The target was an SH3 domain-containing protein from Alphaproteobacteria.

Target sequence: MQVIVIEGHSASYADPVSVNAGDPVILTEKADEWDGHTWLWAEGLDGKVGWVPDAIVENRGGRWHANRDYSAAELTCARNEILIVVEETHGWAWCRSAAGDEGWVPLRNLAPYNP

Starting nanobody, numbered sequentially along the chain: QVQLQESGGGLVQPGGSLRLSCAASGLTFPIDKMSWYRQAPGKERELVATTRIFFDRTQYADSVKGRFTISRDNAKNTVSLQMNSLKPEDTAVYYCNLETYEGLEFYDYWGQGTQVTVSS

Structure prediction before any mutation:
């Protein structure tokens, strides 16, 4: 599905957390609500940190693990840029630019594109 | 040490405008968010506006939406609050708040406050 950027977005981190399904994840009490969804401040195996959706972690035997692959990478994009949406979750879309860059963009910064 | 320096408070007539500014110095860790809070006498401190680096998120108290605008200058580590259409109920001490992080640790900093008085 194609979308048009109606308000630009700048990525918040240079090298954010990325996890694979089954990876241990370190969490604290730090959480935030965004657009009705819960995000958790998390550290992955390489010591990288970032906000992850609450739905991608689960507790097994007192330890937290990722239940799927997830990257916190965001896509920097400008107003009027056309993107391809790959998936949506927690008010964000994982998008691909014409240049082949990928990352999360807030859904509120996007509108359907019908050329 | 991280220090927050606030400016821009004062006395203004109802319907008037003020611009508050807060400059941070001594930062060693990246900023997560910058906020303005206010506290009127006999009331609890309340969030007025916040802007977060992650998710490019800006949030306002319902009582100030459409009248106040938060903005930031990352090069100068400065956050501002443009306050338009001021009302007597906006009278309060306004505090700058900054939250930084290092790995899983978060650190919270507060300014000394600047008085805003709206009266005829």
């Amino acid at each position: 599905m194609q979308v048009i950027v109606i308000e630009g977005h700048s990525a918040s981190y240079a090298d954010p957390v990325s996890v694979n399904a089954g990876d241990p994840v370190i969490l604290t009490e730090k959480a935030d609500e965004w657009d009705g969804h819960t995000w958790l401040w998390a550290e992955g195996l390489d010591g990288k940190v970032g906000w992850v959706p609450d739905a991608i972690v689960e507790n097994r035997g007192g330890r937290w693990h990722a239940n799927r692959d997830y990257s916190a990478a965001e896509l920097t994009c400008a107003r009027n840029e056309i993107l391809i949406v790959v998936e949506e979750t927690h008010g964000w879309a994982w998008c691909r630019s014409a240049a082949g860059d990928e990352g999360w963009v807030p859904l509120r910064n996007l509108a359907p594109y019908n050329p | 040490q991280v220090q927050l320096q606030e400016s821009g408070g004062g006395l203004v007539q109802p319907g008037g405008s003020l611009r508050l500014s807060c400059a941070a110095s001594g930062l060693t860790f990246p900023i997560d968010k910058m906020s303005w809070y206010r506290q009127a006498p006999g009331k609890e401190r309340e969030l007025v506006a916040t802007t977060r680096i992650f998710f490019d998120r800006t949030q306002y108290a319902d009582s100030v939406k459409g009248r106040f605008t938060i903005s930031r200058d990352n090069a100068k580590n400065t956050v501002s609050l443009q306050m338009n259409s001021l009302k007597p109920e906006d009278t309060a001490v306004y505090y700058c708040n900054l939250e930084t992080y290092e790995g899983l640790e978060f650190y919270d900093y507060w300014g000394q406050g600047t008085q805003v008085t709206v009266s005829s």

None of these binders was made or tested, so every structure and binding effect here is a prediction.

The first variant carried Y101P in the nanobody's CDR3 loop, and predicted binding was stronger. Proline rested against target Trp41, as tyrosine had, so a large aromatic ring seemed unnecessary there. In CDR2, binder Phe54 traded target Ser12 and Tyr13 for Trp39 and Trp92, while binder Phe55 left target Trp51. These shifts did not clearly explain the gain. The variant became the template, the best design so far and the basis for further substitutions.

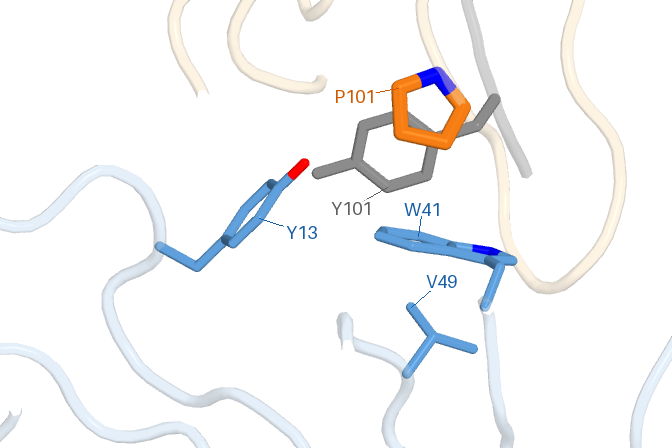
Y101P beside target Tyr13, Trp41 and Val49, with the old side chain gray, the new one orange and target residues blue. Dashes in these pictures mark polar contacts in a single prediction; the discussion ignores those that don't recur across predictions.

Pairing D56E in CDR2 with L104D in CDR3 made the modelled interaction far weaker, leaving no reliable binding arrangement. Binder Leu104 had covered target Ile26, Thr28, Ala42, Glu43 and Val49. An aspartate probably suited that partly greasy, partly acidic patch poorly, although lengthening binder Asp56, already close to the negative target Glu7, may also have hurt.

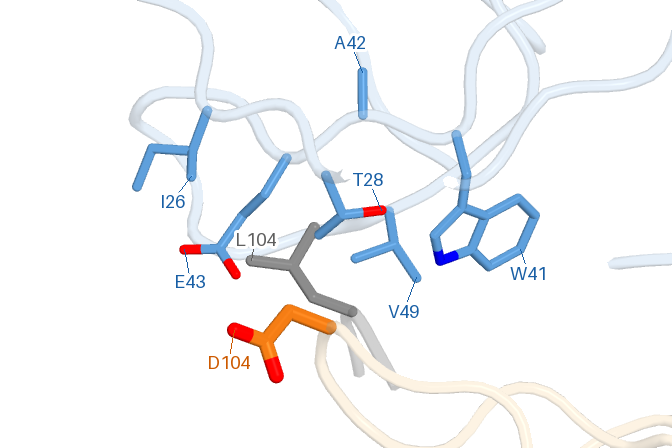
L104D laid onto the template's pose, near target Ile26, Thr28, Glu43 and Val49.

With P30H in CDR1 and F106T in CDR3, predicted binding was much weaker. The nanobody could no longer be placed with confidence. In the template, Pro30 had touched target Tyr13, and Phe106 had lain against target Lys30, Trp41 and Trp51. Threonine was probably too small to replace that ring, but its effect could not be separated from the histidine's.

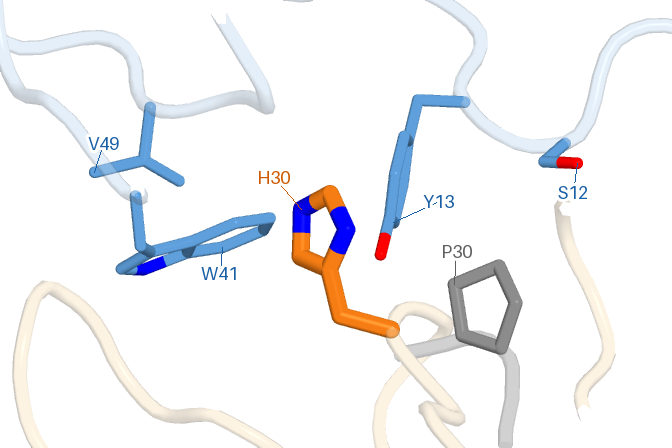
P30H overlaid on the template's pose, with target Ser12, Tyr13 and Trp41.

F29Y/F54T/L104P/F106Q changed all three CDRs and greatly weakened the modelled interaction. No dependable complex emerged. All four original side chains had offered hydrophobic surface, including binder Phe54 against target Trp39, Trp51 and Trp92, and altering so much of it probably left too little to hold the nanobody in place.

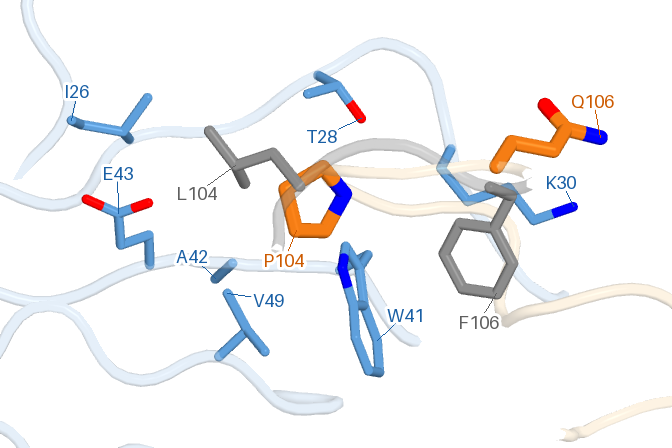
L104P and F106Q laid onto the template's pose, near target Ile26, Lys30, Trp41 and Glu43.

Predicted binding was stronger with F29S/R52S/D56G/E105D, also spread over all three CDRs. Ser29 gave up a contact with target Tyr13, Ser52 lost the arginine's salt bridge to target Asp32, and position 105 stayed out of steady contact. Gly56 only grazed target Arg108 but removed a negative charge near target Glu7. Meanwhile, the binder's own Asp32 gained a hydrogen bond to target Trp51, and its Phe54 regained target Ser12 and Tyr13. The gains apparently outweighed the losses, and all four substitutions entered the template together.

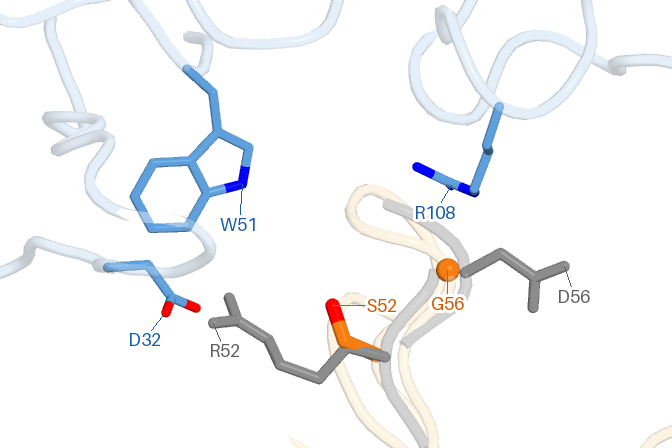
D56G and R52S with target Asp32, Trp51 and Arg108.

F106Y, alone in CDR3, left predicted binding far weaker. Tyrosine still met target Lys30 and Trp41, but the hydrogen bond from binder Asp32 to target Trp51 disappeared. The added hydroxyl may have been costly to bury or may have disturbed that bond, though the contacts hardly accounted for so large a drop.

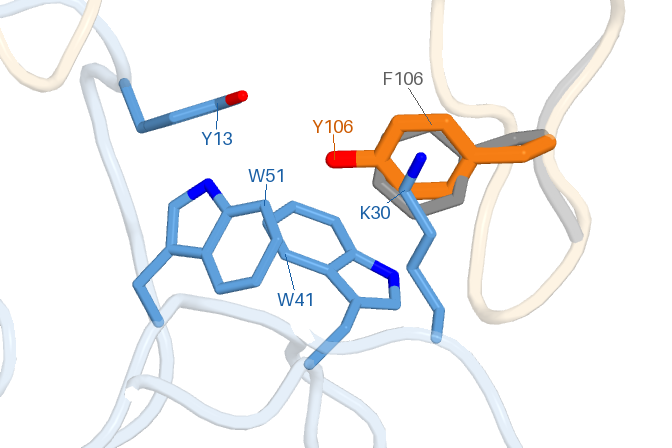
F106Y among target Tyr13, Lys30, Trp41 and Trp51.

The modelled interaction got weaker with D32F/I53M/F55I/R57N, in CDR1 and CDR2. Phe32 pressed against target Lys30, Asp32 and Trp51 but could not make the aspartate's hydrogen bonds to target Tyr13 and Trp51. Ile55 no longer reached target Trp51, Met53 made no lasting contact, and Asn57 exchanged a salt bridge with target Asp35 for a hydrogen bond to the backbone of target Glu33. The new contacts seemed not to repay those lost.

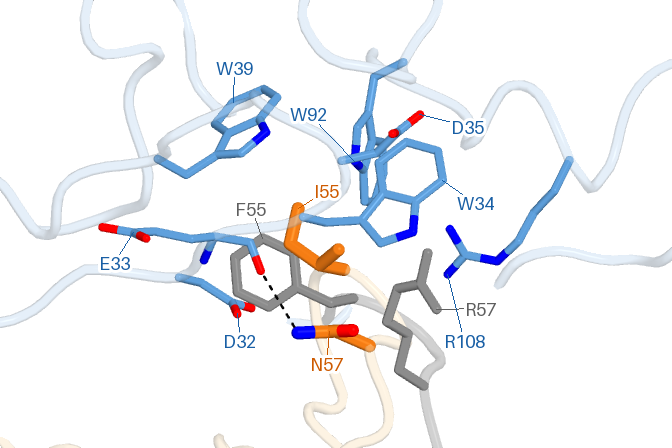
F55I and R57N near target Glu33, Trp34, Asp35 and Trp39.

The CDR2 substitution F54R weakened predicted binding. Arginine formed a salt bridge with target Glu74 and kept some of the old packing, but lost target Tyr13 and Trp39. Binder Asp32 also lost its bond to target Trp51. This largely aromatic pocket appeared to prefer a flat, nonpolar ring to a matching charge.

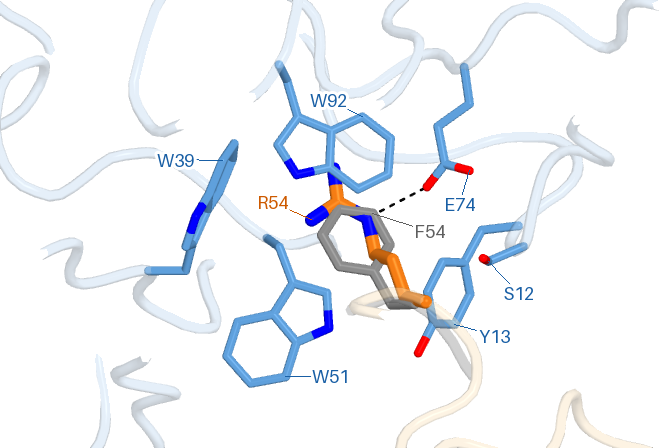
F54R with target Tyr13, Trp39, Trp51, Glu74 and Trp92.

Combining F55Y in CDR2 with L104T in CDR3 made the modelled interaction much weaker. The variant had no trustworthy placement, so only the old contacts offered clues. Binder Phe55 had nestled among target Trp34, Trp39 and Trp51, where a hydroxyl might fit badly, and threonine probably covered less of the patch around target Ile26 than leucine had.

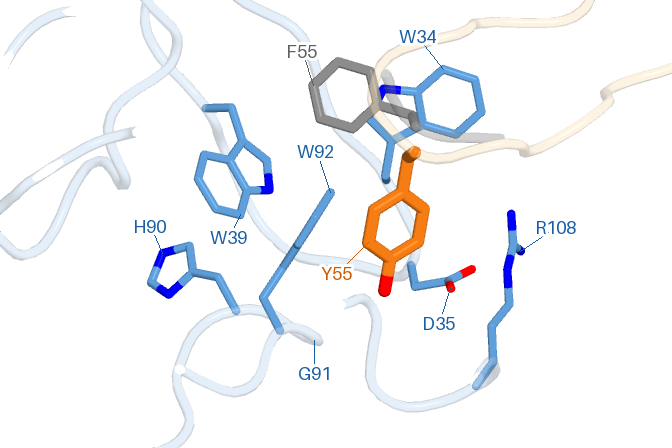
F55Y near target Trp34, Trp39, Trp92 and Arg108.

P101W/F106W put two tryptophans into CDR3, and predicted binding was essentially unchanged. Trp106 kept target Lys30 and Trp41 and added Trp51, while Trp101 kept target Trp41 but lost Tyr13. CDR2 picked up extra contacts, but binder Asp32 lost its hydrogen bonds. Gains and losses may have cancelled, and the template stayed as it was.

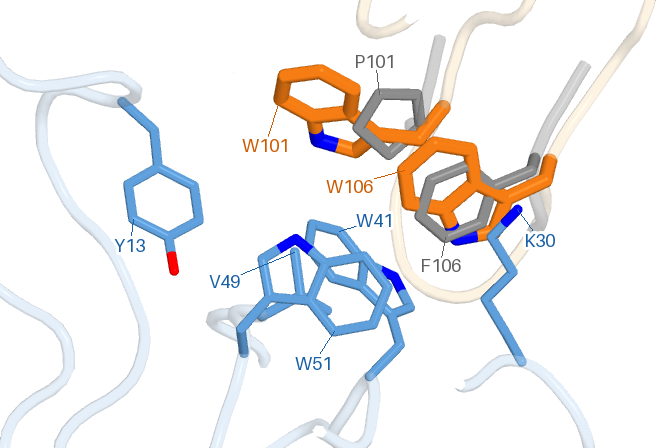
F106W and P101W beside target Tyr13, Lys30, Trp41 and Trp51.

With D32N in CDR1 and P101V in CDR3, the modelled interaction got weaker. Asn32 merely brushed target Tyr13 and Trp51, to which aspartate had hydrogen bonded, perhaps because a neutral amide is a poorer acceptor than a carboxylate. Val101 held on to target Trp41 but not Tyr13, so either substitution could have contributed.

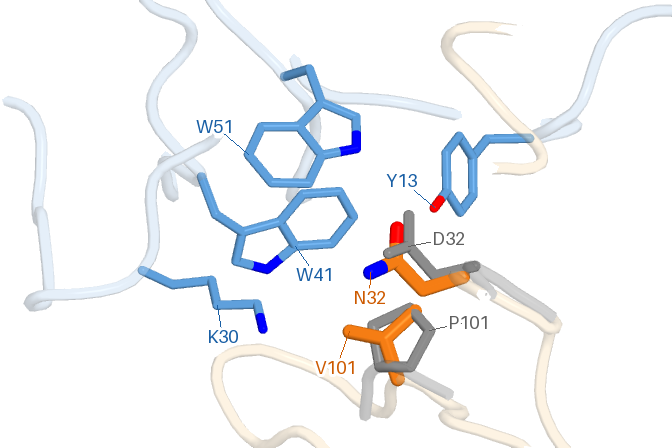
D32N and P101V with target Tyr13, Lys30, Trp41 and Trp51.

The CDR3 pair G103F/L104T gave far weaker predicted binding. Phe103 preserved the glycine's backbone hydrogen bond to target Trp41 and added packing against target Glu43 and Val49. Thr104, however, touched only target Thr28, giving up Ile26 and Glu43. Losing the leucine was a plausible cause, although replacing a flexible glycine could also have strained the loop.

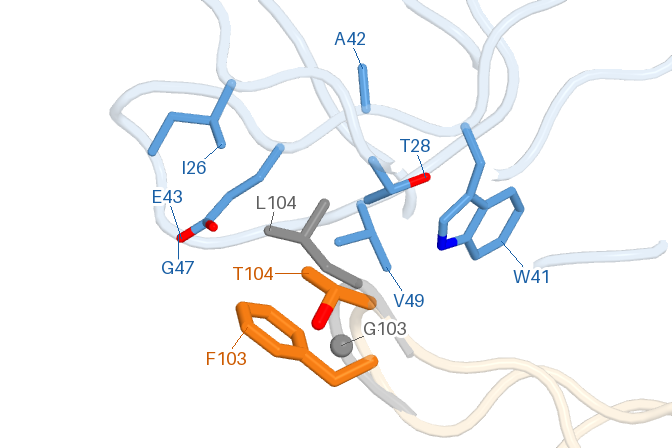
L104T and G103F near target Ile26, Thr28, Glu43 and Val49.

The modelled interaction weakened sharply with D32N/F54Y/R57S/P101T, spanning the three CDRs. Asn32 bonded to target Trp51 but not Tyr13, which Thr101 also left. Tyr54 lost target Trp39 and Trp92, and Ser57 stayed on target Trp34 without the salt bridge to Asp35. A looser grip on the target's aromatic rings was the likely common thread.

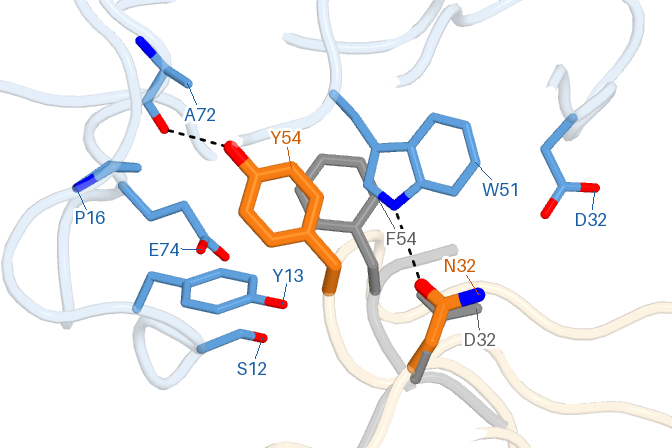
F54Y and D32N beside target Ser12, Tyr13, Trp51 and Glu74.

For P30A/D32N/F54N/F55L, in CDR1 and CDR2, predicted binding was far weaker. Ala30 still touched target Tyr13, but Asn32 no longer bonded to it. Asn54 replaced the phenylalanine's broad packing with a hydrogen bond to target Ser12, and Leu55 only skimmed target Trp34, Trp39 and Trp92. Removing both rings probably left the target's tryptophans poorly covered.

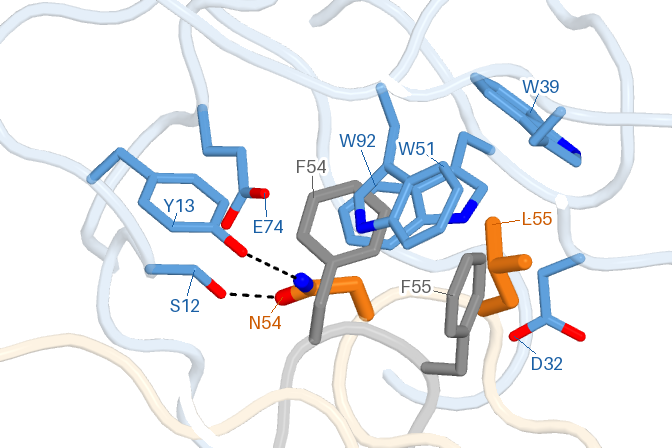
F54N and F55L with target Ser12, Tyr13, Trp39, Trp51 and Trp92.

S52A/R57M in CDR2 strengthened the modelled interaction. Ala52 settled against target Trp34, whereas serine had had no steady partner. Met57 kept the arginine's contact with the same ring while dropping the salt bridge to target Asp35. Nonpolar cover for this tryptophan seemed to be worth more than the charge pair, and the variant became the template.

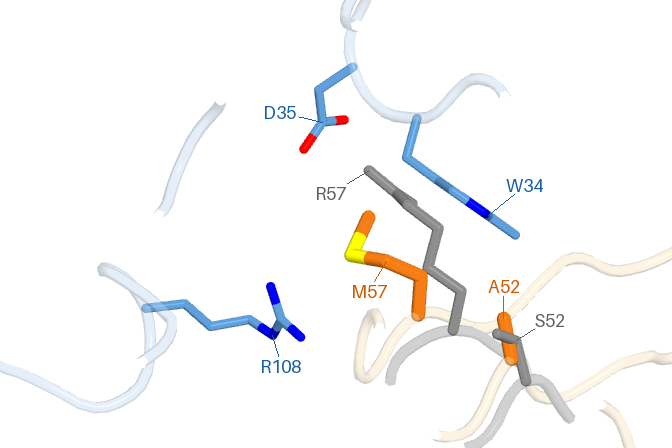
R57M and S52A near target Trp34, Asp35 and Arg108.

F54Y/G56S/M57R/P101V, in CDR2 and CDR3, made predicted binding much weaker. Tyr54 retained only target Tyr13 and Trp51, Ser56 lost the glycine's backbone hydrogen bond to target Arg108, and Val101 slipped off target Tyr13. Arg57 restored the salt bridge to target Asp35 but brought a positive charge close to target Arg108. Several of these changes probably added up.

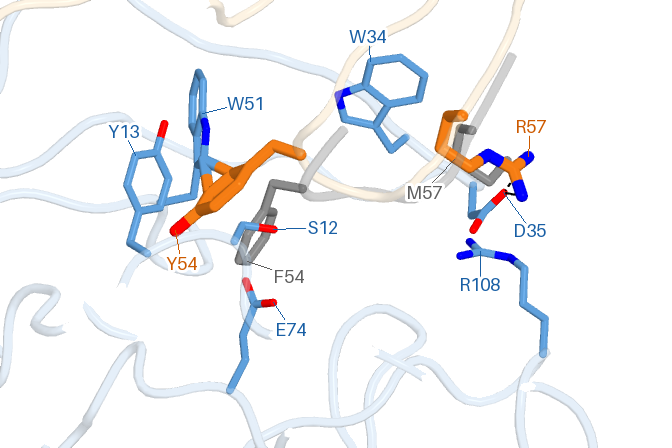
F54Y and M57R with target Tyr13, Trp34, Asp35, Trp51 and Arg108.

The best design overall therefore carried F29S/S52A-derived R52A/D56G/R57M/Y101P/E105D, with position 52 having passed through serine on its way to alanine. Its predicted binding was far stronger than the starting nanobody's, and its interface was modelled with confidence.

Final sequence: QVQLQESGGGLVQPGGSLRLSCAASGLTSPIDKMSWYRQAPGKERELVATTAIFFGMTQYADSVKGRFTISRDNAKNTVSLQMNSLKPEDTAVYYCNLETPEGLDFYDYWGQGTQVTVSS

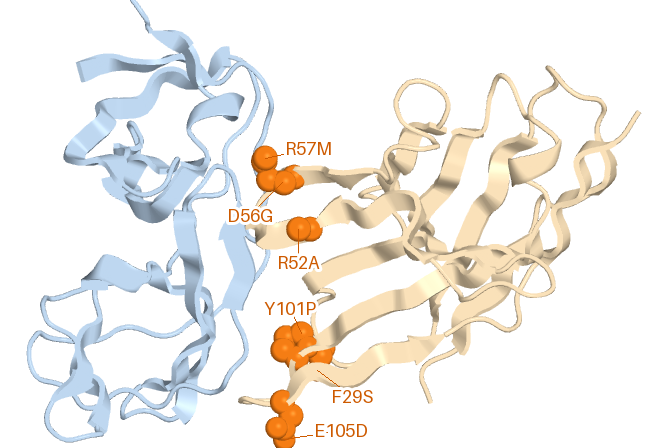
The whole final complex, with the target pale blue, the binder pale orange and side chains that differ from the start as orange spheres.

The predictions favored a binder that covered this target's aromatic residues with nonpolar side chains. In CDR2, that meant phenylalanines at 54 and 55 against target Trp39, Trp51 and their neighbors, alanine at 52 and methionine at 57 on target Trp34, and glycine at 56 beside target Arg108. In CDR3, it meant Pro101 against target Tyr13 and Trp41, Leu104 on the patch around target Ile26, and Phe106 against target Lys30 and Trp41, although tryptophans at 101 and 106 were tolerated together. The favored polar links joined binder Asp32 to target Tyr13 and Trp51, and the binder's Gly103 backbone to target Trp41. Salt bridges from binder Lys33 and Glu99 to target Asp32 and Lys30, respectively, were present, but those binder positions were never varied.

The clearest things to avoid, according to the predictions, were arginine at binder position 54 and tyrosine at 106, each tried alone. Variants that replaced binder Asp32, Phe55 or Leu104, or put other polar groups at 54, also consistently had weaker predicted binding, though always alongside other substitutions. Where hydrophobic packing was traded against a salt bridge, the predictions tended to favor the packing.